# Side-chain changes in a minibinder against a bacterial GFA family protein

Target, a bacterial GFA family protein: MDNACSQDVILTGGCQCGAVRYALTMAPQNVHYCHCRMCQKAVGNVFASLAPVKKAALRWVKGKPGIYESSNVAQRGFCPACGTPLTFAYKASEWISVTLGSLDDPSAVRPERHYGVESQVPWLAIDDDLPRSRTDESQSPYLRGLVIHQHPDRSDA

Starting binder, 65 residues: GKEEEEKLFEEFYEKVQKEYKKKSEEELYKIANEFADKLIELGMTPPHAYMIIAVLLLRVEKENQ

The site on the target combined strand residues (Y90, W95, R113, Y115), loops (including N72, V73 and K91 to E94) and a short helical stretch (P141 to L143). The binder met it mainly through helix 3, with further contacts from helices 1 and 2 and the loop before helix 3.

All structures and binding outcomes here were computed, not measured. Each mutant was compared with the template, meaning the best design up to that point.

## R59F

Under R59F, predicted affinity for the target went down. On binder helix 3, R59 had hydrogen-bonded to the backbone of target R144, despite their like charges. Phenylalanine cannot donate that bond and found no steady partner, while binder E6 also lost contact with target Y142. The bond was probably worth more than any relief from charge repulsion.

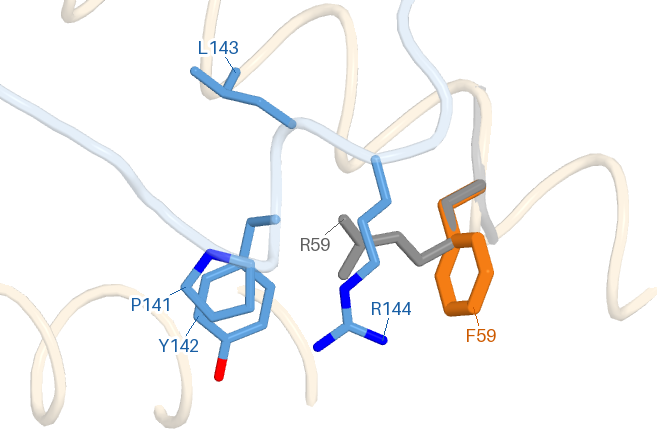
R59F near target P141, Y142, L143 and R144, with the old side chain gray, the new one orange and target residues blue. In every panel, a dashed line is a polar contact in that particular model; the description keeps to bonds found in a majority of the models.

## N33H

On this prediction, N33H would make binding much weaker. N33, on binder helix 2, had hydrogen-bonded to the backbone of target A92 and E94 and rested against S93 and E94. Histidine kept only the E94 contact, and small gains elsewhere did not compensate. Its ring apparently could not reproduce the bonding geometry of the amide.

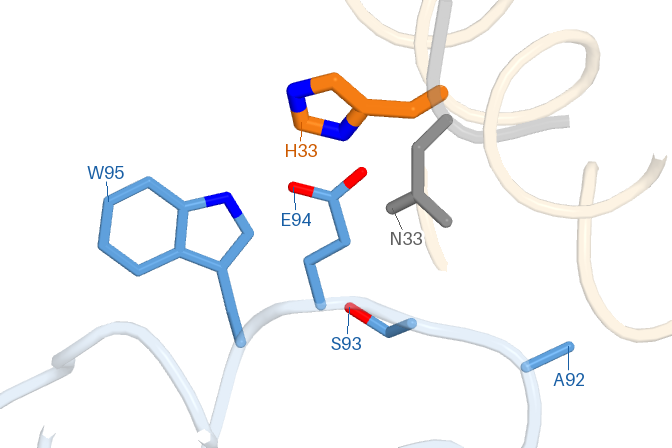
N33H beside target A92, S93, E94 and W95.

## M51I

The calculation placed M51I below the template. M51, on binder helix 3, lay against target Y90 and L143. Isoleucine kept both and added L146, so the contacts alone did not explain the drop. Possibly its branched shape fitted less well than flexible methionine.

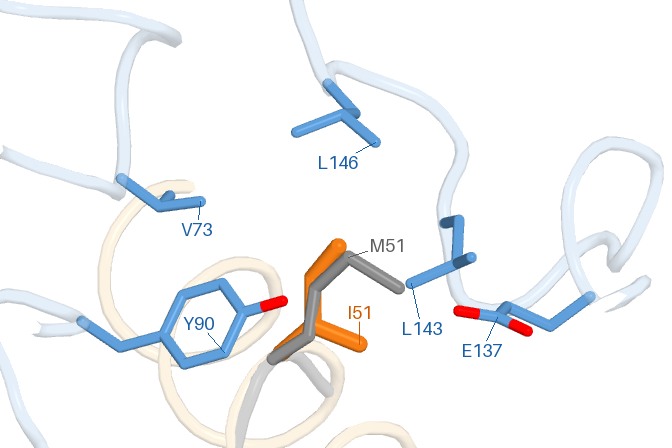
M51I among target V73, Y90, E137, L143 and L146.

## A54S

Owing to A54S, the modelled complex strengthened, and this mutant became the template. Both alanine and serine touched target V73 from binder helix 3. Serine adds a hydroxyl with little bulk, but no new hydrogen bond appeared, leaving the reason for the gain unclear.

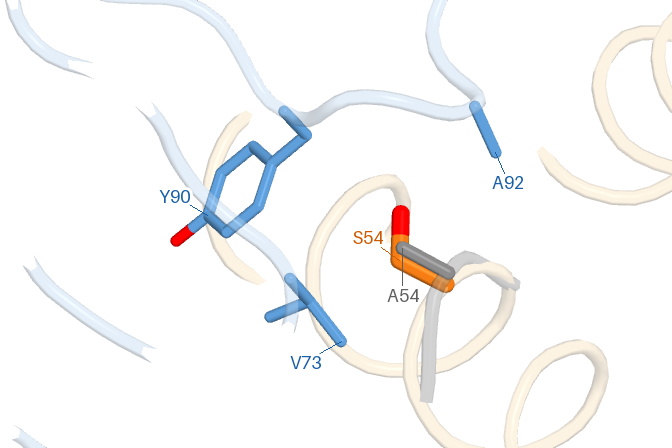
A54S near target V73, Y90 and A92.

## H48D

Under H48D, expected affinity fell sharply, and the binder could no longer be placed with confidence. In the template, this helix 3 histidine only grazed target D136. A negative charge near D136 and E137 may have been repelled, though no reliable structure confirmed that.

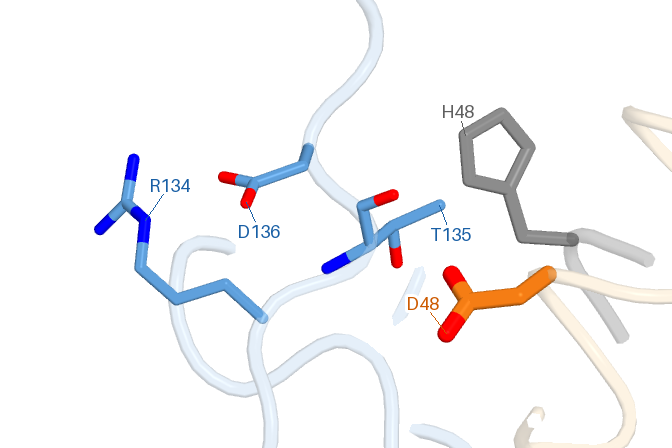
H48D laid onto the template's pose, near target R134, T135 and D136.

## F9L

F9L was predicted to make binding far weaker, with no dependable binding arrangement emerging. F9, on binder helix 1, had leaned against target Y142. Leucine is also hydrophobic, but it is smaller and lacks a flat ring, which suggested that the aromatic contact mattered.

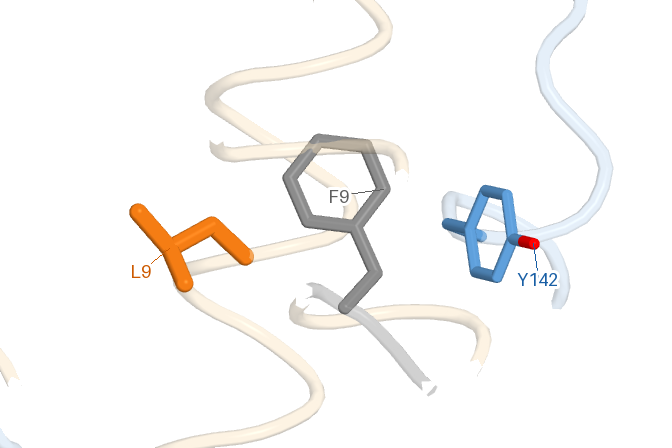
F9L laid onto the template's pose, beside target Y142.

## M51F

In the predictions, M51F landed far below the template, and its position on the target was uncertain. A rigid ring may have been too bulky for the space methionine occupied against target Y90 and L143. Together with M51I, this suggested a need for a flexible, unbranched chain.

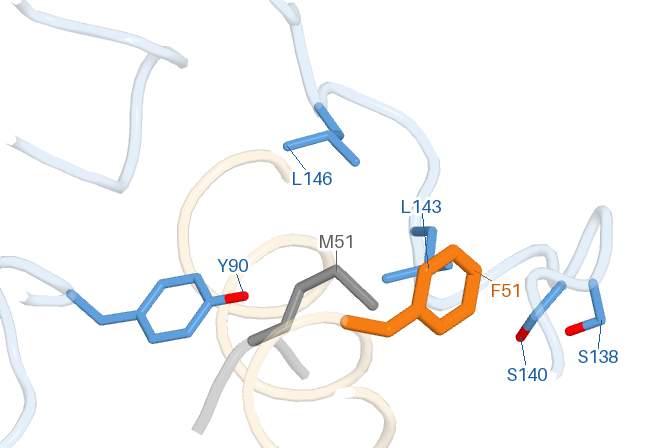
M51F laid onto the template's pose, among target Y90, S138, S140, L143 and L146.

## T45D

With T45D, the computed complex grew stronger. T45, in the binder loop before helix 3, had touched only target Y115. Aspartate kept that contact and added a salt bridge to target R113 and a hydrogen bond to S133. A carboxylate suits a cationic partner and a hydrogen-bond donor, which likely explained the gain. The template now carried A54S/T45D.

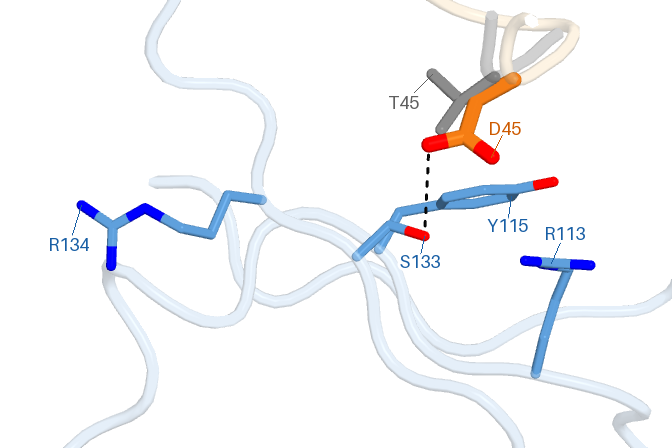
T45D near target R113, Y115, S133 and R134.

## N33S

Under N33S, modelled affinity dropped. Like histidine, serine still touched target E94 but lost both backbone hydrogen bonds and the S93 contact. Binder I52 also came away from target Y142. Serine was probably too short to bridge the target loop as asparagine had.

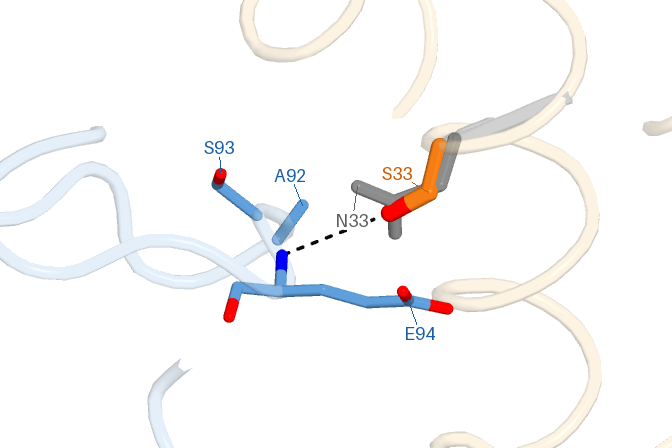
N33S beside target A92, S93 and E94.

## D45S

By this prediction, D45S would weaken binding. Serine retained target Y115 but gave up the R113 salt bridge and the S133 hydrogen bond, leaving the same contact threonine had made. That supported the carboxylate as the source of the earlier gain.

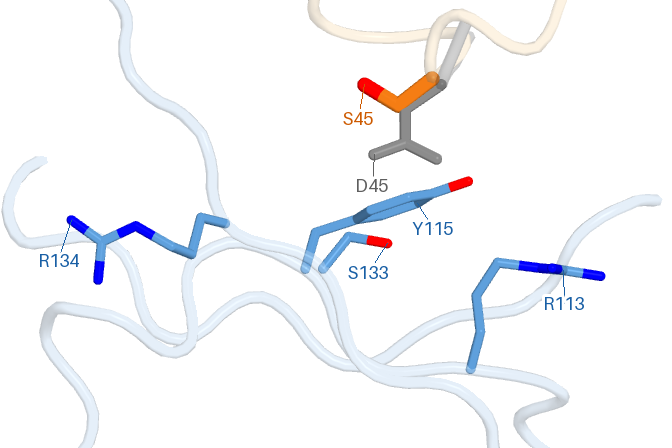
D45S near target R113, Y115, S133 and R134.

## N33K

The calculation put N33K well below the template and gave no trustworthy placement for the binder. Lysine might look like a partner for target E94, but asparagine had been bonding to the backbone there and at A92. A long chain ending in an amine presumably could not replace that compact amide.

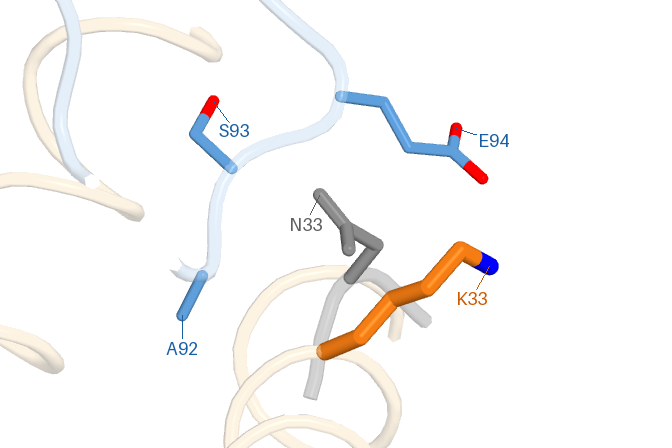
N33K laid onto the template's pose, beside target A92, S93 and E94.

## E10R

Owing to E10R, the predicted complex weakened. In the template, E10 on binder helix 1 hydrogen-bonded to target Y142. Arginine made no lasting contact, binder E6 lost Y142, and binder I52 lost both Y142 and L143. Glutamate can accept a bond from a tyrosine hydroxyl, so it may have steadied this whole patch.

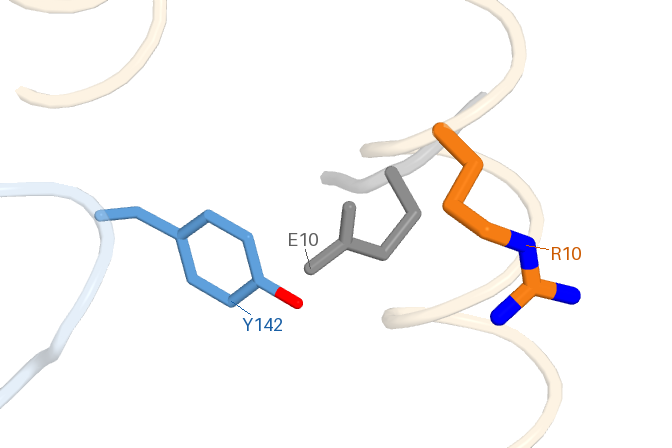
E10R beside target Y142.

## P47A

Under P47A, computed affinity declined. P47, at the start of binder helix 3, had rested against target Y115, whereas alanine only brushed Y90. Nearby, binder D45 gained a hydrogen bond to Y115 but lost its links to R113 and S133. The rigid proline likely both covered the tyrosine and positioned D45.

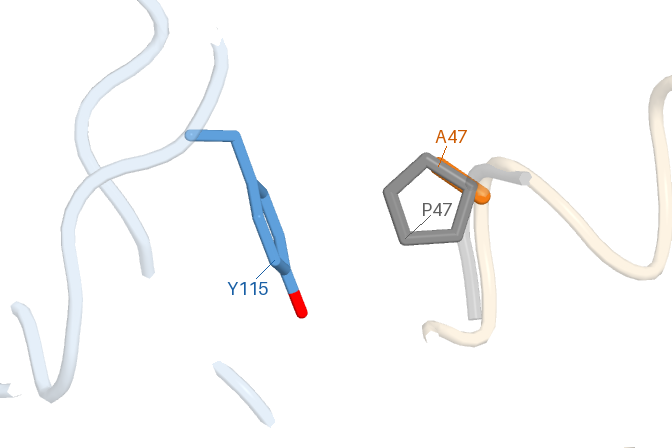
P47A beside target Y115.

## E10Y

E10Y, the prediction indicated, would make binding weaker. Tyrosine lost the hydrogen bond to target Y142 and found no stable replacement. Binder E6, H48 and I52 also lost contacts with target Y142, E137 and L143, respectively. As with arginine, a larger side chain seemed no substitute for the carboxylate.

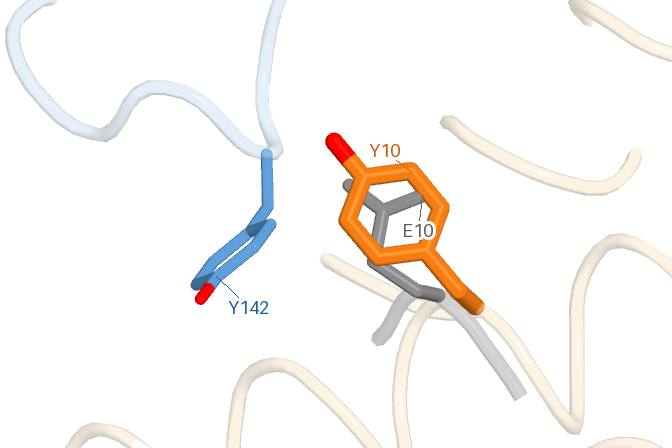
E10Y beside target Y142.

## S54M

S54M ranked far below the template in the modelling. Methionine kept target V73 and reached Y90 and A92, and the backbone of binder P47 gained a hydrogen bond to Y90. However, binder Y29 lost target K91, and binder I52 lost Y142. The extra bulk probably shifted the binder, a reminder that new contacts need not mean a better fit.

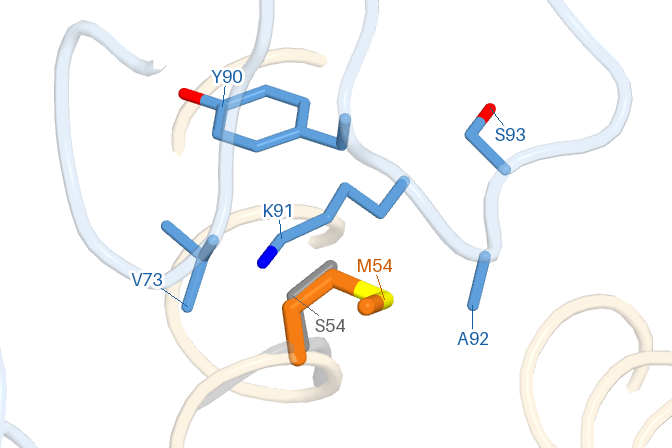
S54M among target V73, Y90, K91, A92 and S93.

## E6V

With E6V, the modelled complex held about as well as before, and the template was kept. Valine touched target Y142 from binder helix 1 just as glutamate had, although binder I52 lost its contact with that tyrosine. The charge at position 6 seemed to matter little.

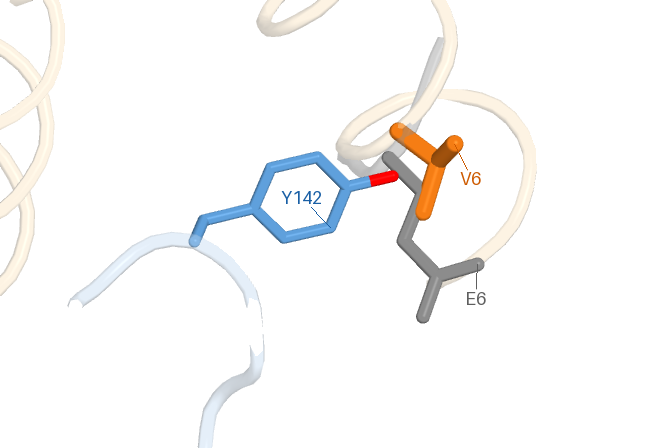
E6V beside target Y142.

## The resulting design

The best design was A54S/T45D, which had a confidently modelled interface and was predicted to bind far better than the starting binder.

Final sequence: GKEEEEKLFEEFYEKVQKEYKKKSEEELYKIANEFADKLIELGMDPPHAYMIISVLLLRVEKENQ

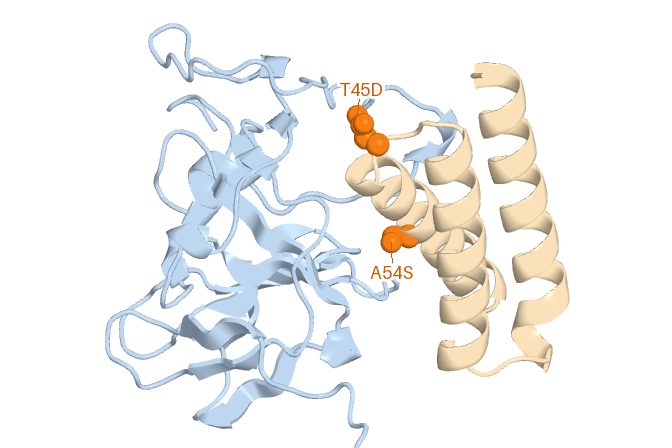
The whole final complex, with the target pale blue, the binder pale orange and the changed side chains, D45 and S54, as orange spheres.

## What this target wants from a binder

The predictions favored precisely placed polar groups: binder N33 for the backbone of target A92 and E94, D45 for target R113 and S133, E10 for target Y142, and R59 for the backbone of target P141 and R144. They also favored an aromatic F9 against target Y142, P47 against target Y115, flexible M51 against target Y90 and L143, and a small residue at 54 beside target V73, with serine ahead of alanine. Binder position 6 tolerated valine. Binder Y29, Y50, I52, V55, L56 and L58 also lined the interface but were never varied.

The clearest things to avoid, according to these models, were bulk at binder position 54, a ring at 51, aspartate at 48, leucine at 9 and the loss of the amide at 33.